# Fitting a helical minibinder to a pyridoxamine 5'-phosphate oxidase domain

This site poses a problem of mixed chemistry: a binder has to cover small aliphatic side chains, prolines and exposed backbone while accommodating the arginines beside them. The target was a pyridoxamine 5'-phosphate oxidase N-terminal domain-containing protein from the Terrabacteria group, and the binder was a helical minibinder of 78 residues. All structures and effects on binding were computed, not measured.

Target sequence: MRLDPNTALARARAARVARLGTTDRTGGPHLVPVTFALSPSGRILVTAVDQKPKSTTDLRRLRNIAADNRVSVLADDYDEDWTRLWWVRLDGTAAVATTDTERAEAIAWLTAKYPQYRDNVPRGPVIRVEIRTVTGWAYTG

Starting binder: SQRRKNQMLILIEVYFFLPDDDEGVLEFQRELFPDIGISLTEDEKRQVLALIKKLVAEGKTYSEIADALVAFIDEKQN

Modelled complex:
Amino acid sequence: MRLDPNTALARARAARVARLGTTDRTGGPHLVPVTFALSPSGRILVTAVDQKPKSTTDLRRLRNIAADNRVSVLADDYDEDWTRLWWVRLDGTAAVATTDTERAEAIAWLTAKYPQYRDNVPRGPVIRVEIRTVTGWAYTG
Amino acid sequence: SQRRKNQMLILIEVYFFLPDDDEGVLEFQRELFPDIGISLTEDEKRQVLALIKKLVAEGKTYSEIADALVAFIDEKQN
């Protein structure tokens, strides 16, 4: 059953991991798992790049966003009881946080959600997604 | 354009993410510029990095640095 946007957003907010989808310059898909947080309004999603990139390929998502800023973020939950299945997709446009205010907000939302970030605050670029559409589905049998 | 400016803001963020790593920033440029339809020589990529460093040292904002980078790119594409 299709979820209403507020229910879908609440599920996304509670999810611990999502997949960030970007496209390369030729339209090829690229997916990475991300930790993320939503703004209080649910209109902005933030995610930080790793503190210590291991190669330039760790920055692939930033190159892709530079080439095409449209992104999707998918959160879901698998359970052997299929009546508990759901997914939510957030579609929007991405940019890097470029002001002290934008970065401070994102860090606050991320550290509020993940204790690991309180101990080791993210230092890499922060991606901000302006959410345009929220699509959700759940099995309601 | 605003699209070019947003692309340069990404490069500036990578510059700060890779502190004191000129080669890392040059490598990111080699990947980035073809992806966004810009062709620069290796010397021009070094000039981009030097321009970022100069404007950072002058206390320019990210927006001012991004505008300067867009202007540099536009000049090389003419």

In the starting model, binder helix 1 set I10 against target I65, A66 and V96, and F17 against a patch around target P53 and P125. Helix 2 brought binder F28, E31 and D35 up to target R63. Each variant was made from the best design so far, called the parent, and compared with it.

## The middle of helix 1 and a site away from the target

Variant 1 changed I to V at position 10, where the binder's isoleucine lay against target I65, A66 and V96. Computed binding went down, and the parent was kept. The valine touched target L62, A66 and V96 but not I65, which suggested that a side chain one carbon smaller filled this hydrophobic patch less well.

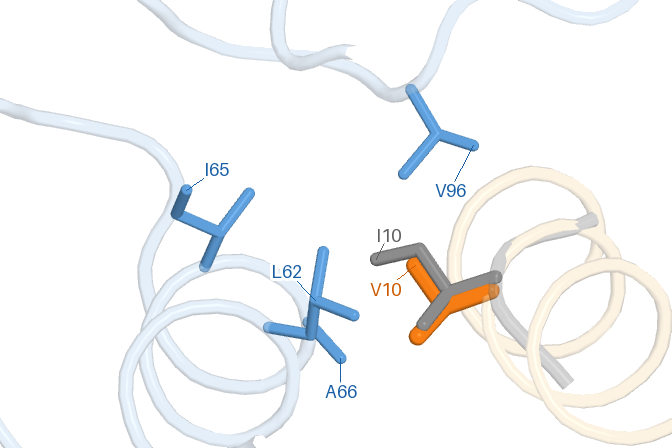
I to V at position 10, with the old side chain in gray, the new one in orange and target L62, I65, A66 and V96 in blue. Only one of the repeated predictions is pictured each time, with dashes for its possible hydrogen bonds; the discussion ignores those that don't recur across predictions.

Variant 2 changed Q to M at position 29, a helix 2 residue with no consistent contact with the target. The modelled interaction got stronger, and this variant became the parent. Methionine made no lasting contact either, so the contacts did not explain the gain; an effect on the binder's own packing was one possibility.

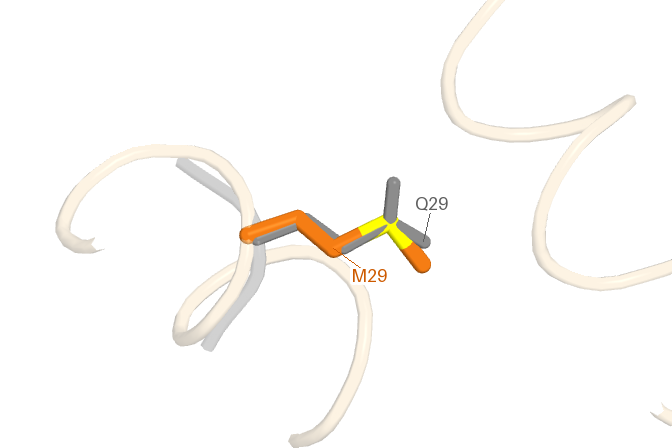
Q to M at position 29, with no target residue near enough to be drawn.

Variant 3 changed I to Y at position 10, where the parent's isoleucine now touched target L62 as well as I65, A66 and V96. Computed binding fell sharply, and the change was dropped. No reliable placement of the binder emerged. A rigid ring tipped with a polar hydroxyl probably fitted poorly among these aliphatic residues.

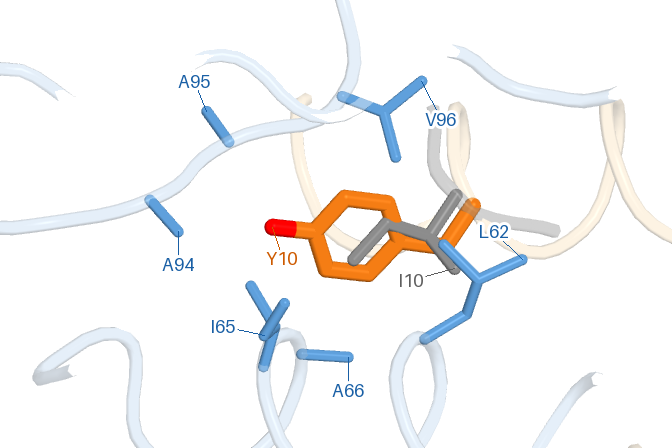
I to Y at position 10, with target L62, I65, A66, A94, A95 and V96.

## The arginine edge and the start of helix 1

Variant 4 combined I to W at position 10 with two helix 2 changes, E to H at position 27 and D to E at position 35. Binder I10 had occupied its aliphatic patch, E27 had rested on target T56, and D35 had formed a salt bridge with target R25. The modelled interaction became much weaker, and the parent stayed. The pose was too uncertain to yield contacts. Given the tyrosine result, tryptophan's bulk was a plausible cause, though the three changes could not be separated.

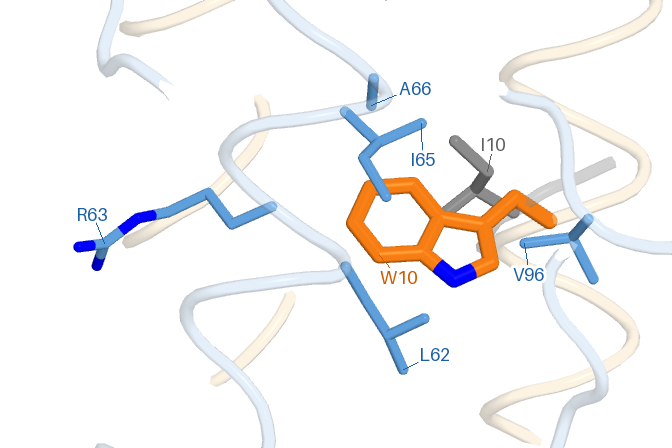
I to W at position 10, with target L62, R63, I65, A66 and V96.

Variant 5 carried R to W at position 3, G to S at position 24 and D to Y at position 35. On helix 1, binder R3 had hydrogen-bonded to the backbone of target A67; on helix 2, G24 had grazed target T56 and D35 had paired with target R25. Computed binding went down steeply, and none of the changes was kept.

Binder W3 lay against target N69 without the backbone bond, while S24 still only grazed T56. Binder Y35 touched target D24, R25 and R63 and hydrogen-bonded to N64 and the R25 backbone. Elsewhere, binder E31 lost its packing against target R63, as did binder I36 against target A66. The new contacts apparently could not repay the lost charge pair, backbone bond and packing.

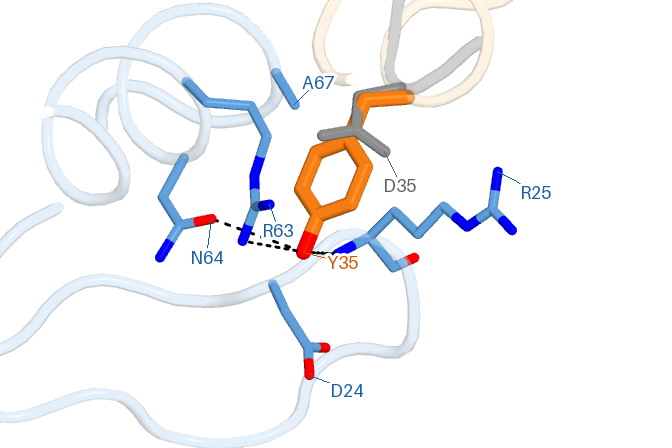
D to Y at position 35, with target D24, R25, R63, N64 and A67.

## The surface around target T56, L59 and R63

Variant 6 changed Q to K at position 7, E to D at position 27 and F to L at position 28. Binder Q7, on helix 1, had touched target A66 and hydrogen-bonded to its backbone. On helix 2, E27 had met target T56, and F28 had covered target L59 and R63. The modelled interaction weakened greatly, so the parent was retained. The prediction gave no dependable pose. Losing the glutamine's amide or the phenylalanine's broad face could each have contributed.

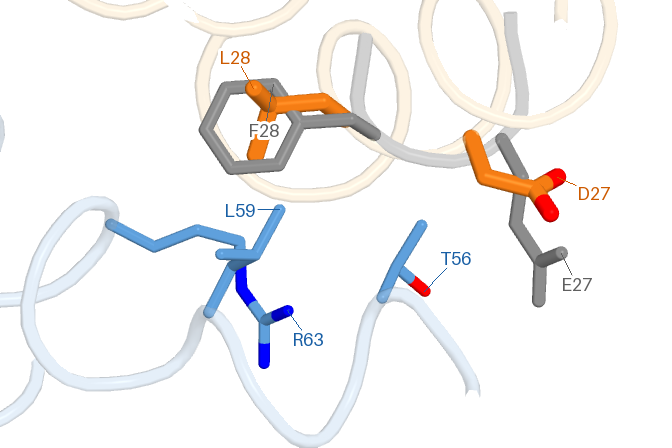
F to L at position 28 and E to D at position 27, laid onto the parent's pose, with target T56, L59 and R63.

Variant 7 brought together E to H at position 27, F to K at position 28 and Y to Q at position 62. Binder E27 had touched target T56, F28 had lain on target L59 and R63, and Y62 on helix 4 had brushed target T98. There was a large drop in computed binding, and the variant was set aside. The binder's position was again uncertain. A lysine facing a leucine and a positively charged arginine seemed the likeliest problem, although it was never tested alone.

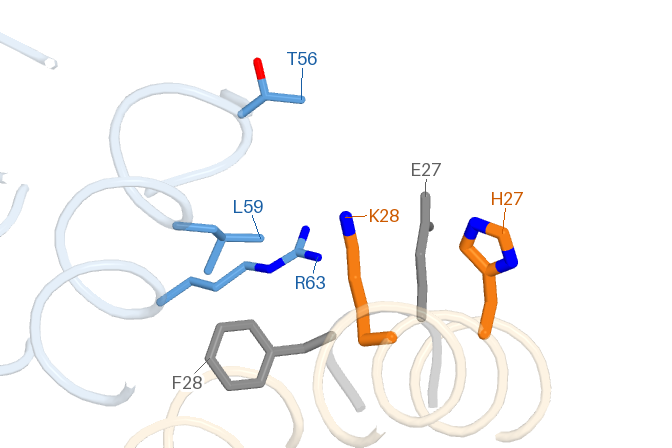
F to K at position 28 and E to H at position 27, with target T56, L59 and R63.

## The flanks of helix 1 and the approach to target T98

Variant 8 changed L to R at position 9, L to F at position 18 and E to I at position 27. The two helix 1 leucines had touched target T98 and P53, respectively, and the glutamate had touched target T56. The modelled interaction got weaker, leaving the parent in place. Binder R9 and I27 kept their predecessors' partners, but F18 lay against target L59 instead of P53. Leaving the proline may have mattered, as may the altered charges at the other two positions.

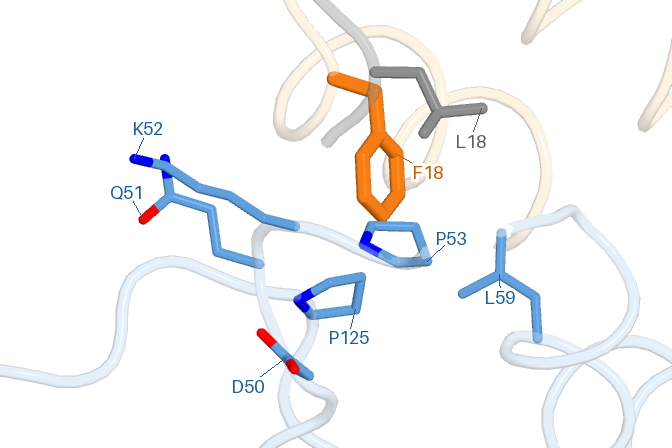
L to F at position 18, with target D50, Q51, K52, P53, L59 and P125.

Variant 9 changed L to V at position 9, L to K at position 18 and E to D at position 31, where the old residues had met target T98, P53 and R63, in that order. Computed binding declined, and the changes were discarded. Binder V9 and D31 kept those partners, while K18 only skimmed target L59. Binder F17 also lost target V49 and P53, and binder I10 lost target L62. Together, the changes seemed to have loosened the neighbouring hydrophobic contacts.

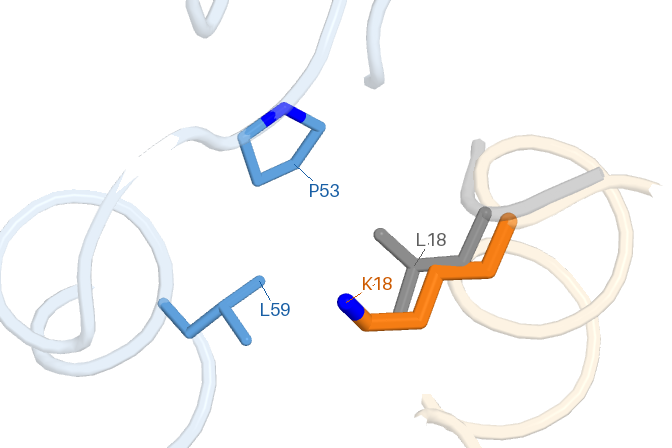
L to K at position 18, with target P53 and L59.

Variant 10 changed Y to K at position 62, where the helix 4 tyrosine had only just reached target T98. Computed binding went up, making this the new parent. The lysine's contact was equally marginal, and binder V14 lost touch with target L59, so the contacts offered no explanation. Lysine may simply have suited this peripheral helical position better.

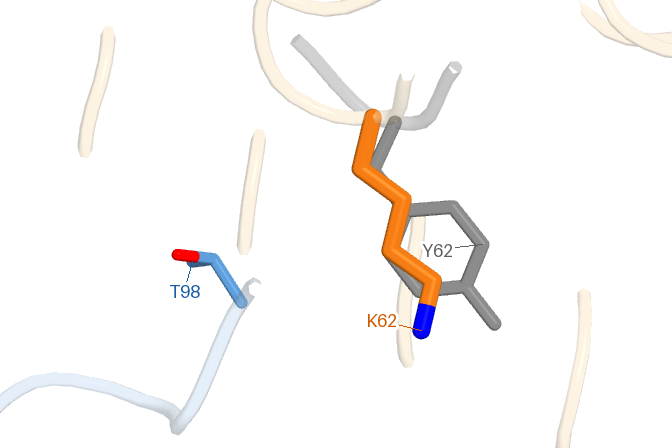
Y to K at position 62, with target T98.

## The patch around target P53 and P125

Variant 11 changed E to D at position 13, on helix 1, where the glutamate had lain against target V96 and P125. The modelled interaction was about as strong as before, and the parent was kept. Aspartate held both contacts, binder V14 regained target L59, and binder K62 formed a hydrogen bond to the backbone of target A97. Either acid seemed long enough, and the added contacts brought no evident benefit.

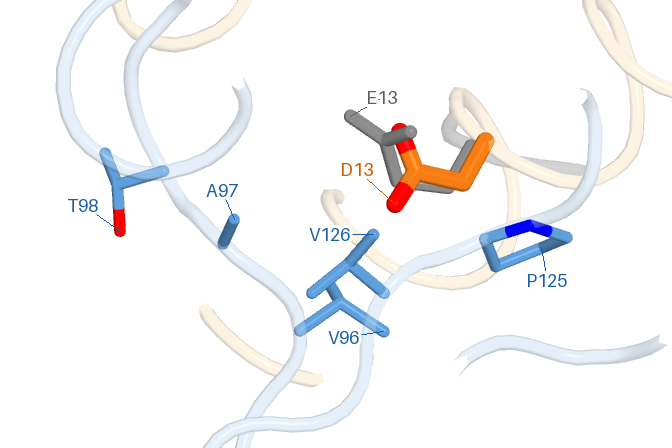
E to D at position 13, with target V96, A97, T98, P125 and V126.

Variant 12 changed F to W at position 17, where the helix 1 phenylalanine had spread across target V49, Q51, K52, P53, L59, G124 and P125. Computed binding stayed about level, and the change was not adopted. Tryptophan retained target V49, P53, G124 and P125 but lost the others. Aromatic rings pack well against proline and glycine, so this shared part of the patch may have been what counted.

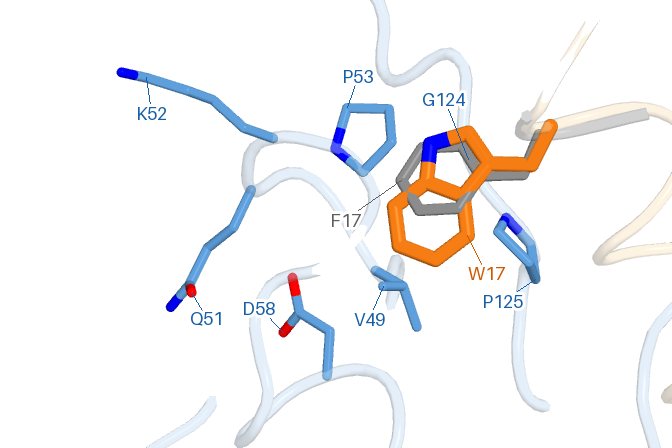
F to W at position 17, with target V49, Q51, K52, P53, D58, G124 and P125.

## From target A66 and A67 across to T98

Variant 13 carried R to Q at position 3, Q to R at position 7 and F to V at position 28. Binder R3 and Q7 had hydrogen-bonded to the backbone of target A67 and A66, respectively, and F28 had covered target L59 and R63. The result was a far weaker modelled interaction, and the parent stood. No trustworthy pose was found. Swapping donors of different length may have spoiled the backbone bonds, and valine offered much less surface than phenylalanine.

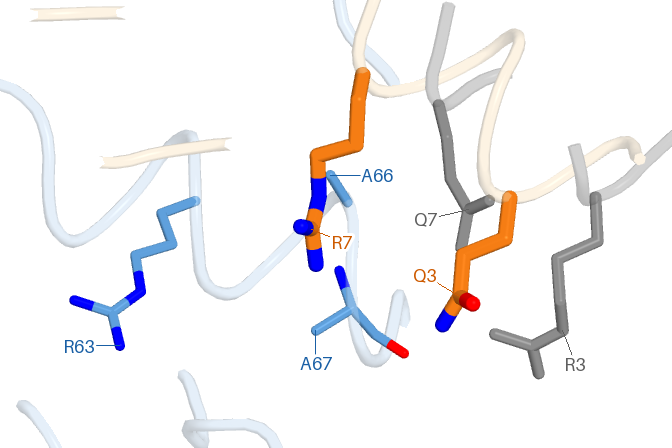
Q to R at position 7 and R to Q at position 3, with target R63, A66 and A67.

Variant 14 changed I to F at position 10, D to M at position 35 and I to S at position 36. Binder I10 had touched target L62, I65, A66 and V96. On helix 2, D35 had formed salt bridges with target R25 and R63, and I36 had covered target A66 and A67. Computed binding went down, and the variant was not carried forward.

Binder F10 kept the isoleucine's partners and added target A95, so a ring could be accommodated here. Binder M35 lay on target R63 and A67, and S36 scarcely reached A67. Binder L32 gained target A66 and A67, F28 moved from target L59 to L62, Q7 stopped packing against target A66, and F17 lost target Q51. This rearranged packing probably failed to make up for the missing salt bridges, though no single change could be blamed.

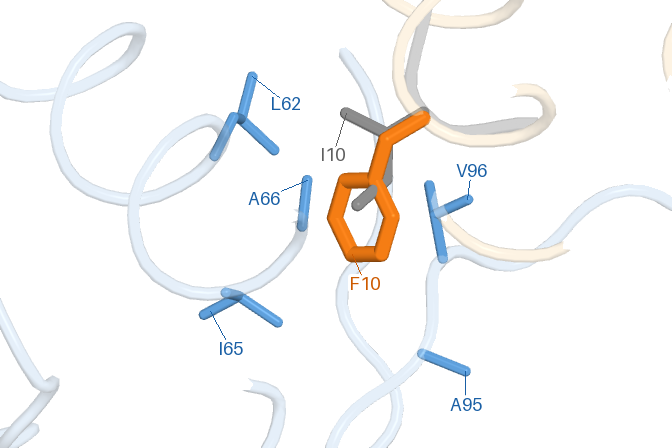
I to F at position 10, with target L62, I65, A66, A95 and V96.

Variant 15 changed Q to W at position 7, where the glutamine had both touched target A66 and hydrogen-bonded to its backbone. The modelled interaction got much weaker, and glutamine was retained. Tryptophan preserved both local contacts, but binder R3 lost its bond to target A67, and binder I10 lost target L62 and I65. The large indole may have kept this end of helix 1 from seating closely.

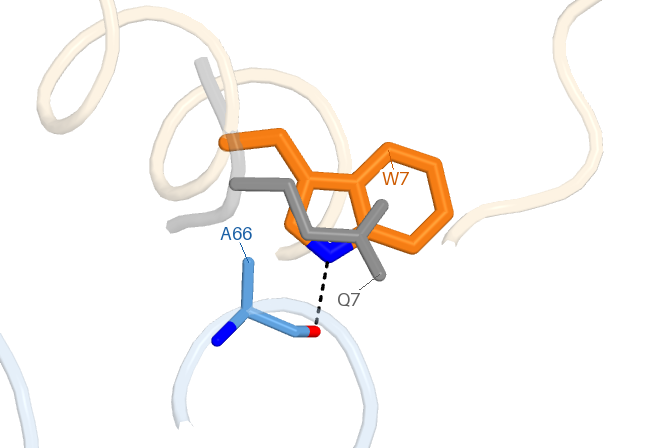
Q to W at position 7, with target A66.

Variant 16 changed I to V at position 36, where the isoleucine had rested on target A66 and A67. Computed binding hardly moved, and the parent remained. Valine reached both alanines. The same trimming had been costly at position 10, but here the extra carbon appeared dispensable.

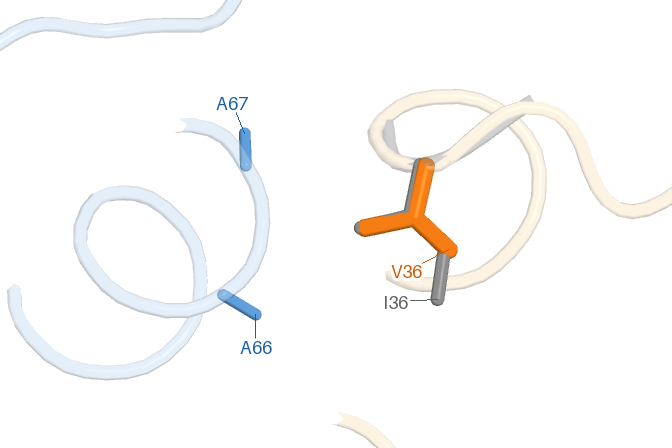
I to V at position 36, with target A66 and A67.

Variant 17 changed L to Y at position 9, P to I at position 19 and E to D at position 42. Binder L9 had touched target T98, while P19, in a loop, and E42, on helix 3, had no persistent target contact. The modelled interaction strengthened, and all three changes were kept. Binder Y9 still lay on target T98, I19 and D42 made no regular contact, and binder V14 regained target L59. A broader side chain at position 9 or a more flexible loop could have helped, but neither was isolated.

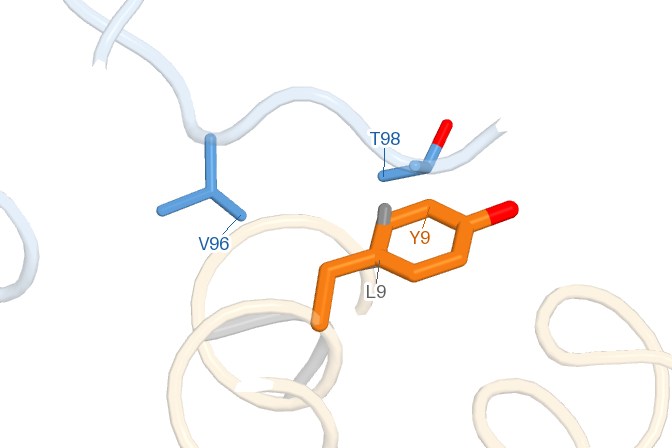
L to Y at position 9, with target V96 and T98.

## The interface as a whole

Variant 17 was the best design overall, with computed binding far above that of the starting binder. It carried Q to M at position 29, Y to K at position 62, L to Y at position 9, P to I at position 19 and E to D at position 42.

Final binder: SQRRKNQMYILIEVYFFLIDDDEGVLEFMRELFPDIGISLTDDEKRQVLALIKKLVAEGKTKSEIADALVAFIDEKQN

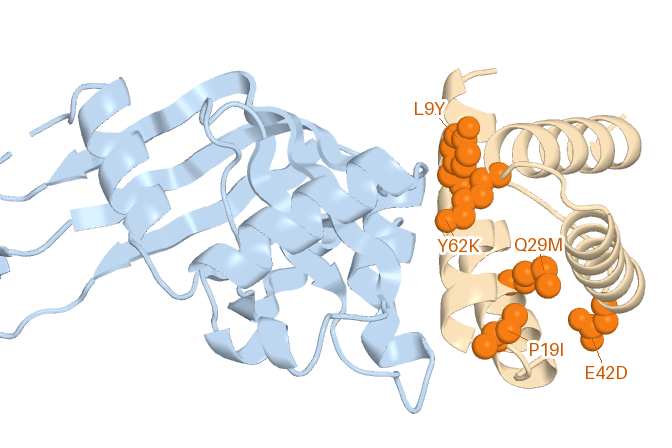
The final complex, with the target in pale blue, the binder in pale orange and the side chains that differ from the start as orange spheres.

The predictions favored preserving the central contacts, since the gains came from changes at the margin of the interface or outside it. On binder helix 1, they favored a medium-sized aliphatic residue, isoleucine, at position 10 against target L62, I65, A66 and V96. Either F or W served at position 17 against the target's prolines, and either acid at position 13. Binder R3 and Q7 supplied slender hydrogen-bond donors to the target backbone.

On binder helix 2, the favored pattern was phenylalanine at position 28 over target L59 and R63, acids at positions 31 and 35 facing the target's arginines, and I or V at position 36. The preferences at positions 3, 28, 31 and 35 rested only on combined changes and were less certain. The predictions argued against valine or tyrosine at position 10 and tryptophan at position 7, and more tentatively against tryptophan at position 10, replacing binder L18 or F28, or removing the charge at position 35.